# Editing a minibinder against YhbY

The target is the ribosome assembly RNA-binding protein YhbY from an Acidobacteriota bacterium.

Target sequence: MTLKKLNSKQRRILKQMSHHLKPLMQMGKDGASPAFIQELLEQLEHHELLKVRILNNCEWEKEAIEQILRDAEITLVQKVGHILTVYKESEEAPVINLPE

Starting minibinder: GEEEAKKEVEEIKRALKEGGNADKILKAFMQDLDKYMEIESLVEDLIEIFELLIEKSSKRIYVRFAAKMLLNVLKKKGASEELIERVEKLIEKA

Backbone model:
């Protein structure tokens, strides 16, 4: 299934839901490695919406990180400084209901 | 080194063929995938592993993602069109 783009209403809702979240994961010097993305996918299956902090020792360019997220079918909701807010609907137990 | 990575990949192939837990093997395989992708002589073995994982693993999104990573590496290194097409076909199957 190809990743569908969120409309502006859906994106705003996710941003609002994420305001109080603390980063759940940190991306260090290994960047968006296969191991990191595997863990991120597992966390998204549980949480659907979470924040990732990109640490100062991560040398990956932001564009490369964003492409990897797209390749993993993960939606980038917002980026503020070094914090990425990401979303992926749970395959087994979706709980976030986004209006059309 | 290359010799050790080759042995690891052969063990992964053997375990998948002998009915090992494909999802557990996939998890371990992805932890070392960066290392394996740096070794050009392993590319054929990696494709075979992906084919086995597509058949045996319930975690298809993870397999599809890992194959996309291999494709990106191959494109950056200027791999042949034939090899790139094989991996693209693999991704479509996942």
């Amino acid at each position: 299934m190809t990743l569908k783009k969120l409309n502006s209403k859906q994106r705003r809702i996710l941003k609002q839901m994420s305001h109080h979240l603390k980063p759940l994961m940190q991306m260090g010097k290994d960047g968006a490695s296969p191991a990191f993305i595997q863990e991120l996918l597992e966390q998204l299956e549980h949480h659907e919406l979470l924040k990732v902090r990109i640490l100062n020792n991560c040398e990956w360019e932001k564009e490369a990180i964003e492409q990897i997220l797209r390749d993993a079918e993960i939606t980038l909701v917002q980026k503020v400084g070094h914090i990425l807010t990401v979303y992926k609907e749970s395959e087994e137990a979706p709980v976030i209901n986004l209006p059309e | 080194g290359e010799e050790e990575a080759k042995k690891e990949v052969e063990e992964i192939k053997r375990a998948l063929k002998e009915g090992g837990n494909a999802d557990k093997i996939l998890k371990a395989f992805m932890q070392d995938l960066d290392k394996y992708m740096e070794i050009e002589s392993l590319v054929e073995d990696l494709i075979e592993i992906f084919e086995l994982l597509i058949e045996k693993s319930s975690k298809r999104i993870y397999v599809r993602f890992a194959a996309k990573m291999l494709l990106n590496v191959l494109k950056k290194k200027g791999a042949s069109e034939e090899l790139i097409e094989r991996v693209e076909k693999l991704i479509e199957k996942a």

Nothing here comes from a binding experiment: every structure and every outcome is a computed prediction.

## Trial 1

Q: What does L33→Y do in the binder's helix 2?

A: It far outperforms the starting design in silico and becomes the running best. The start has no reliable placement on the target, whereas the variant settles with Y33 against target P34. Aromatic rings often stack well on proline, which may give this helix a foothold.

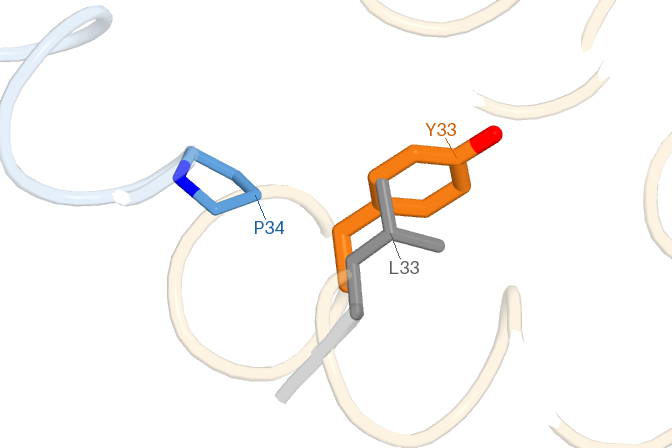
L33→Y near target P34, with the old side chain gray, the new one orange and the target blue. Only one of the repeated predictions is pictured each time, with dashes for its possible hydrogen bonds; the text follows the consensus of the predictions, so the two can differ.

## Trial 2

Q: How do L26→F and K27→R fare together in helix 2?

A: The pair scores far below the running best and is dropped. Binder L26 only grazes target Q38, while binder K27 rests against Q38, hydrogen-bonds to it through the backbone and forms a salt bridge with target E42. The variant cannot be placed reliably. Arginine keeps the charge, so bulk or shape may be the trouble, at either position.

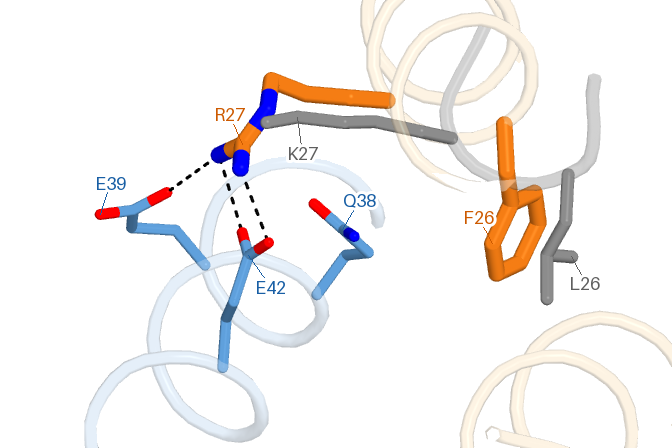
L26→F and K27→R with target Q38, E39 and E42.

## Trial 3

Q: What about M30→H in helix 2 with K68→R in helix 4?

A: This variant is predicted to bind far worse. Binder M30 lies across target P34 and Q38. Binder K68 leans on target D71, hydrogen-bonds to its backbone and pairs with target E73. After the edits, no clear binding mode emerges. Histidine may fit less well than flexible methionine, or arginine may miss lysine's geometry; the trial cannot separate these.

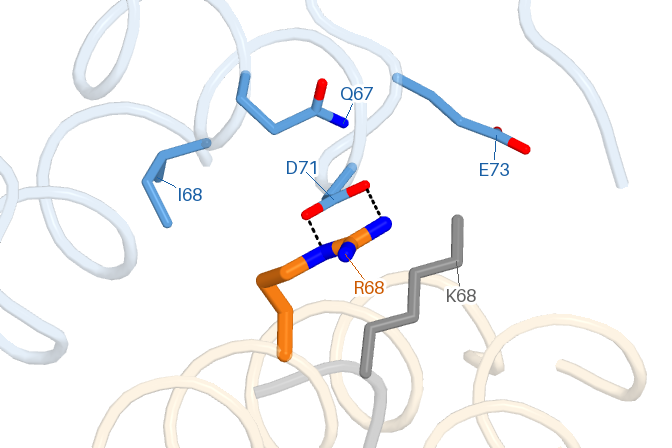
K68→R with target Q67, I68, D71 and E73.

## Trial 4

Q: What follows from K27→Y in helix 2 plus F65→I in helix 4?

A: The predicted effect is negative, and neither edit is kept. Binder Y27 still meets target Q38 but loses the salt bridge to E42. Binder F65 spans target I37, I68, D71 and A72, whereas the smaller isoleucine reaches only I37 and A72. Binder K68 also trades its hydrogen bond and its bridge to target E73 for a bridge to target D71. Lost charge pairing and thinner packing could both contribute.

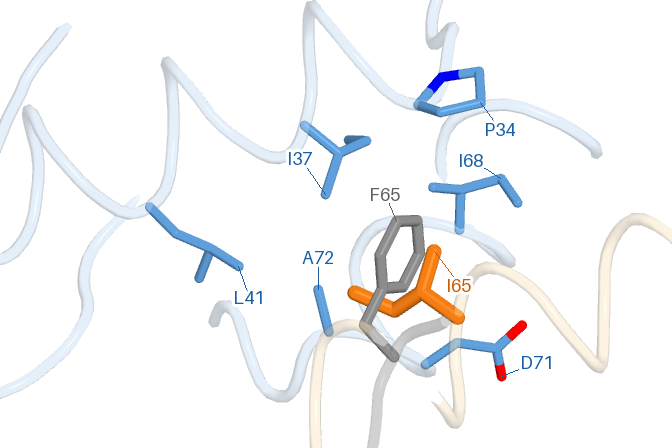
F65→I with target P34, I37, L41, I68, D71 and A72.

## Trial 5

Q: How does helix 4 take Y62→F and R64→H?

A: The design underperforms in silico by a wide margin. Binder Y62 touches target L41, and binder R64 forms a salt bridge with target E73; with both replaced, the docking becomes uncertain. Phenylalanine keeps tyrosine's ring, but histidine is shorter than arginine and mostly neutral. That makes the salt bridge a plausible suspect, though neither edit is isolated.

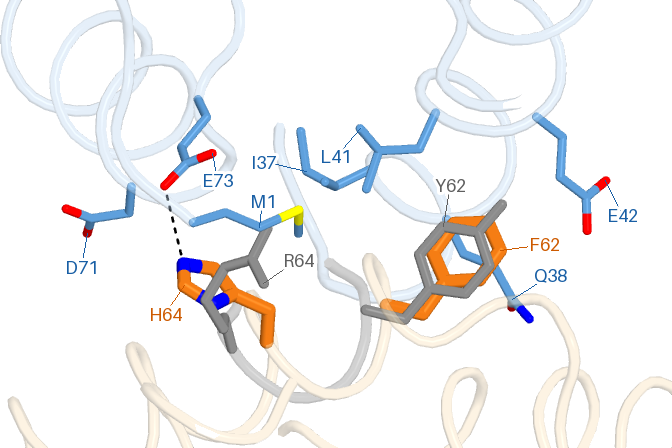
Y62→F and R64→H with target M1, I37, Q38, L41, E42, D71 and E73.

## Trial 6

Q: What happens with R64→Q and K68→R, a turn apart on helix 4?

A: They score far below the running best. Both original side chains pair with target E73, and the variant has no dependable fit. Glutamine can hydrogen-bond but carries no charge, so it may be a poor partner for that glutamate. The share due to K68→R remains unknown.

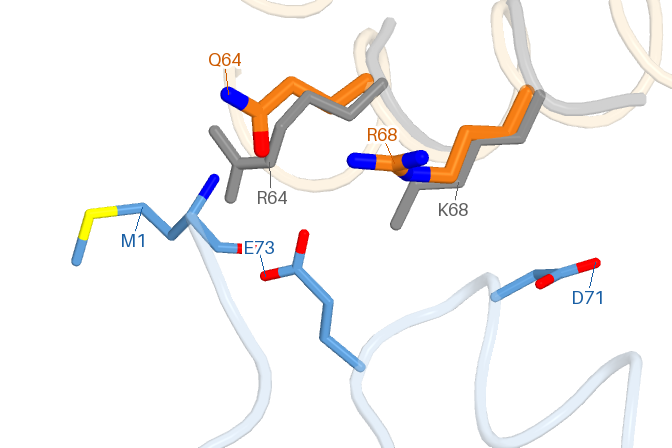
R64→Q and K68→R laid onto the earlier design's pose, with target M1, D71 and E73.

## Trial 7

Q: What does R64→G do by itself in helix 4?

A: The predicted effect is strongly negative. Glycine removes the side chain that reaches target E73, and the binder no longer has a well-defined position. Changing this residue alone is enough for a large loss, probably through the missing salt bridge, although glycine may also loosen the helix.

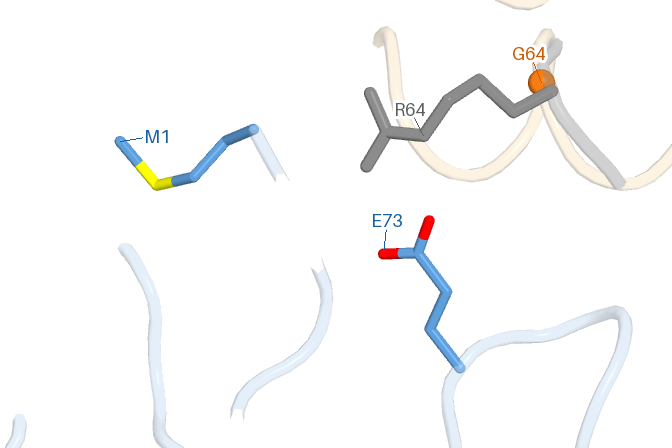
R64→G with target M1 and E73.

## Trial 8

Q: How does S58→L, in a binder loop, compare?

A: It is predicted to bind worse, so serine stays. Binder S58 just brushes target E91, while leucine makes no lasting contact with the target. A small polar residue may suit this loop better, but such a faint contact explains little.

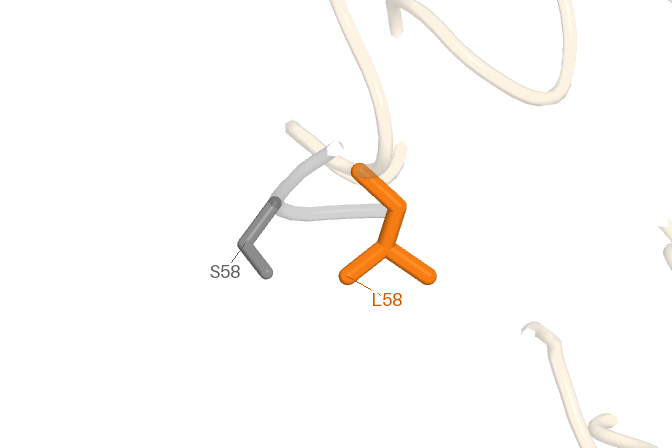
S58→L, with no target residue near enough to draw.

## Trial 9

Q: And K59→N, next along the loop?

A: It underperforms heavily in silico. Binder K59 has no stable partner on the target, yet the asparagine variant cannot be docked with confidence. The contacts do not explain this result.

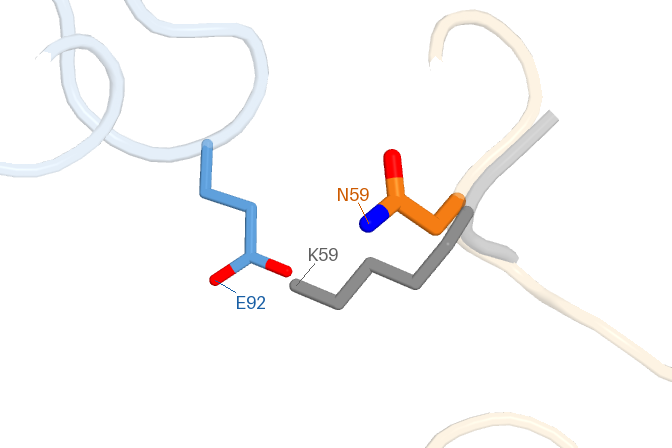
K59→N laid onto the earlier design's pose, with target E92.

## Trial 10

Q: What comes of M30→N in helix 2?

A: The variant scores far below the running best. Methionine covers target P34 and Q38, and with asparagine no convincing complex forms in the prediction. A shorter, polar side chain probably replaces that packing poorly, and asparagine is also less at home in a helix.

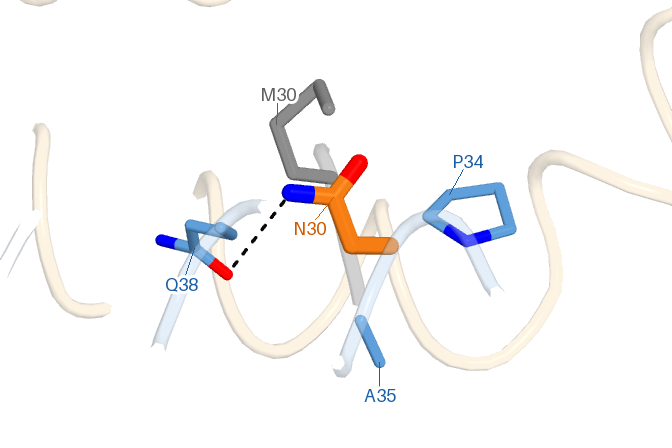
M30→N with target P34, A35 and Q38.

## Trial 11

Q: Where does D34→S, also in helix 2, leave the design?

A: It is predicted to bind far worse. Binder D34 sits against target P34, and the serine variant has no settled orientation. No salt bridge to the target is at stake, so serine may simply be too short, or aspartate may help the binder's own structure.

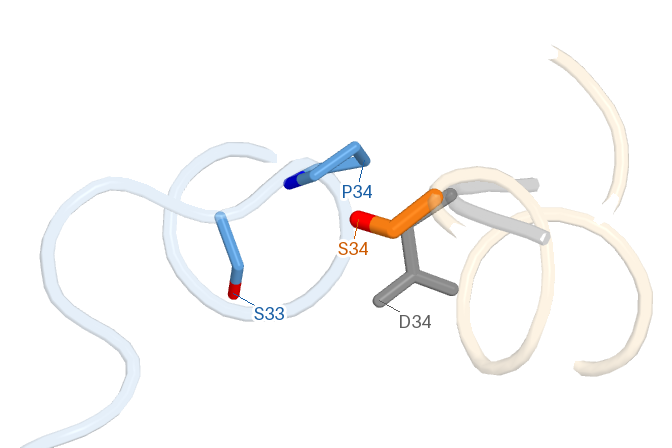
Binder D34→S with target S33 and P34.

## Trial 12

Q: What is the effect of K27→E in helix 2?

A: The predicted effect is large and negative. The edit puts an acid where lysine pairs with target E42, and the binder's placement becomes unreliable. The tyrosine variant in trial 4 also lacks this bridge but stays docked, which suggests that repulsion between like charges adds to the cost here.

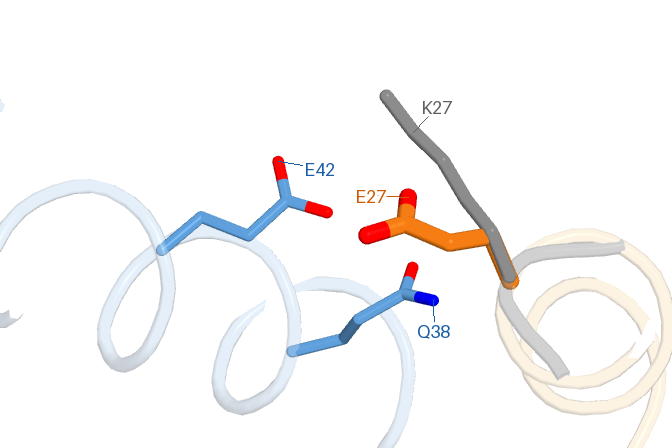
K27→E laid onto the earlier design's pose, with target Q38 and E42.

## Trial 13

Q: How does Y62→M fare in helix 4?

A: It scores above the running best and is carried forward alongside Y33. Tyrosine contacts only target L41, whereas methionine nestles among target P34, I37, Q38 and L41. Its flexible, nonpolar chain seems to follow this largely hydrophobic helix surface better than a rigid ring does.

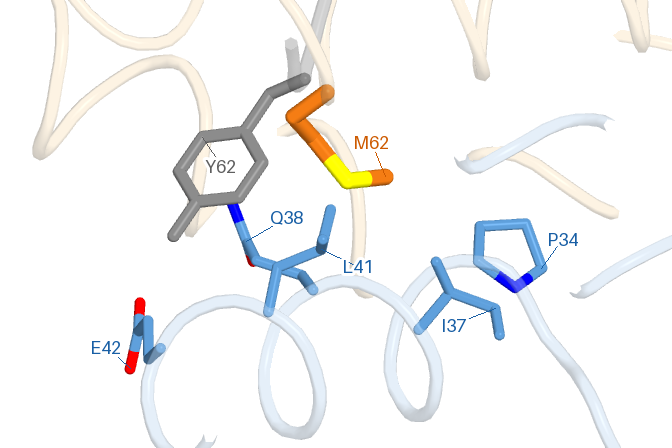
Y62→M with target P34, I37, Q38, L41 and E42.

## Trial 14

Q: What does R64→T do in helix 4 of the new running best?

A: It underperforms sharply in silico and is discarded. Threonine loses the salt bridge to target E73 and finds no other steady contact. Binder R60 picks up E73 and binder I61 meets target A72, but binder M30 leaves target P34 and binder K68 loses its hydrogen bond to the backbone of target D71. A bridge from elsewhere apparently cannot stand in for the one from position 64.

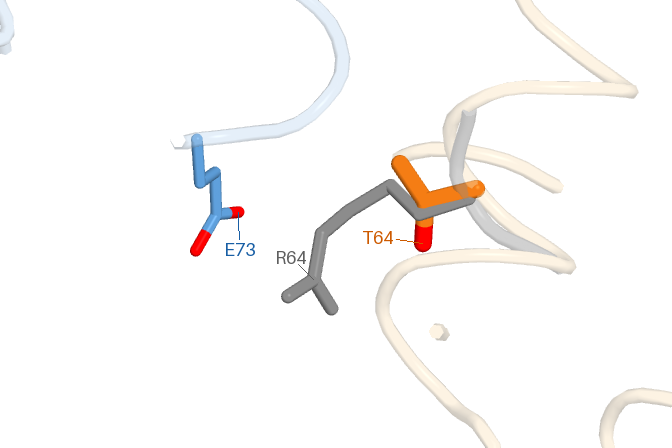
R64→T with target E73.

## Trial 15

Q: What about I61→T and M69→Q, both in helix 4?

A: The pair is predicted to bind better, and both edits join the running best. Binder T61 keeps isoleucine's packing against target L41 and K88, gives up contact with E73 and adds a hydrogen bond to E91. Binder Q69 exchanges methionine's contact with target P34 for a hydrogen bond to target D71. Hydrogen-bond donors plausibly suit these acidic neighbours, but neither edit can take the credit alone.

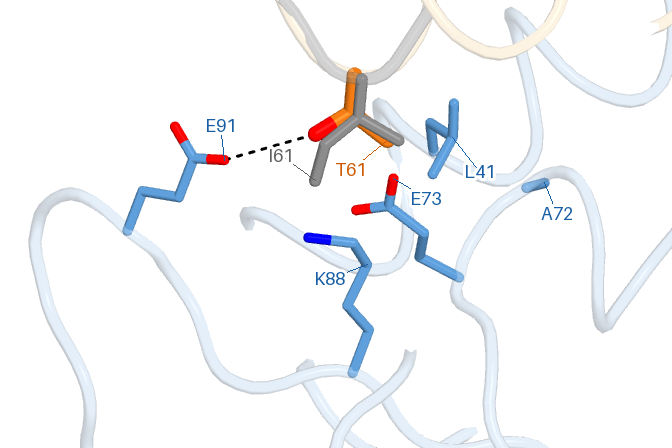
I61→T with target L41, A72, E73, K88 and E91.

## Trial 16

Q: How does I25→V in helix 2 compare?

A: It scores about level with the running best and is not adopted. Neither side chain holds a contact with the target, consistent with a small trim away from the interface having little effect.

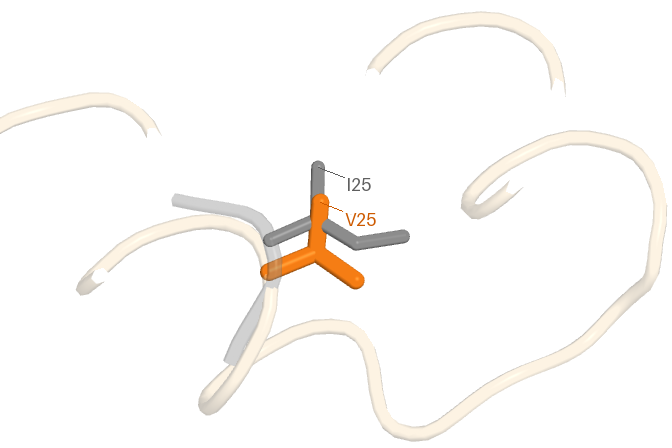
I25→V, with no target residue close enough to show.

## Trial 17

Q: What results from M30→S in helix 2 with N72→D in helix 4?

A: The predicted effect is negative, so the running best stands. Binder S30 still touches target Q38, as methionine does. Binder N72, however, hydrogen-bonds to target D71, and aspartate instead sets a like charge beside it. Binder Q69 loses its own bond to D71 and binder R64 leaves target M1, though binder K27 gains a salt bridge with target E39. Repulsion is a likely cause, but serine may share the blame.

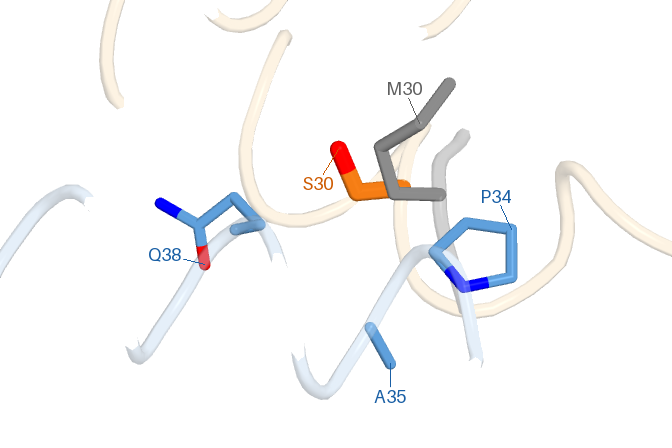
M30→S with target P34, A35 and Q38.

## What this target wants

The overall best design carries L33→Y, I61→T, Y62→M and M69→Q. It is predicted to bind far better than the start, with a confidently modelled interface.

Final sequence: GEEEAKKEVEEIKRALKEGGNADKILKAFMQDYDKYMEIESLVEDLIEIFELLIEKSSKRTMVRFAAKQLLNVLKKKGASEELIERVEKLIEKA

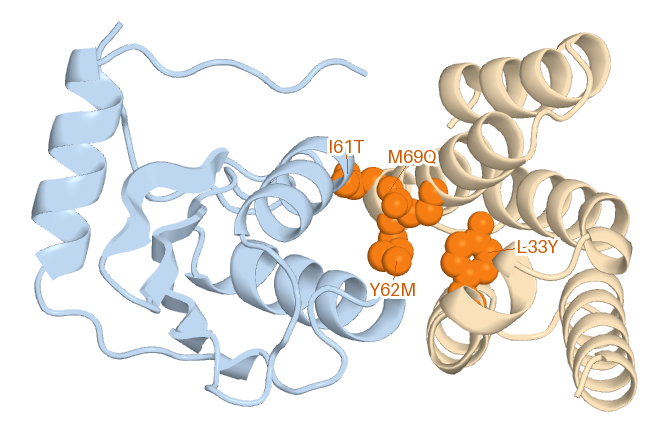
The whole final complex, with the target pale blue, the binder pale orange and side chains that differ from the start as orange spheres.

The predictions favor nonpolar packing from binder helices 2 and 4. Binder Y33 offers an aromatic ring to target P34, with binder D34 alongside. Flexible M62 covers target P34, I37, Q38 and L41, while binder M30 lies against Q38. The large ring of binder F65 reaches from target I37 to I68, D71 and A72, although its replacement is tested only in a pair.

Around that patch, the predictions favor positive charges and hydrogen-bond donors facing the target's acids. Binder K27 pairs with target E42, and binder R64 and K68 with target E73. Every variant replacing R64 falls far behind. Neutral polar side chains complete the interface, with binder T61 bonding to target E91 and binder Q69 and N72 to target D71.

The predictions argue against an acid at binder position 27, against asparagine at 30 and serine at 34, and against the loop edits S58→L and K59→N, despite how little those loop residues touch the target. An acid at binder position 72 and arginine at 68 also look unfavorable, though that evidence comes only from paired edits.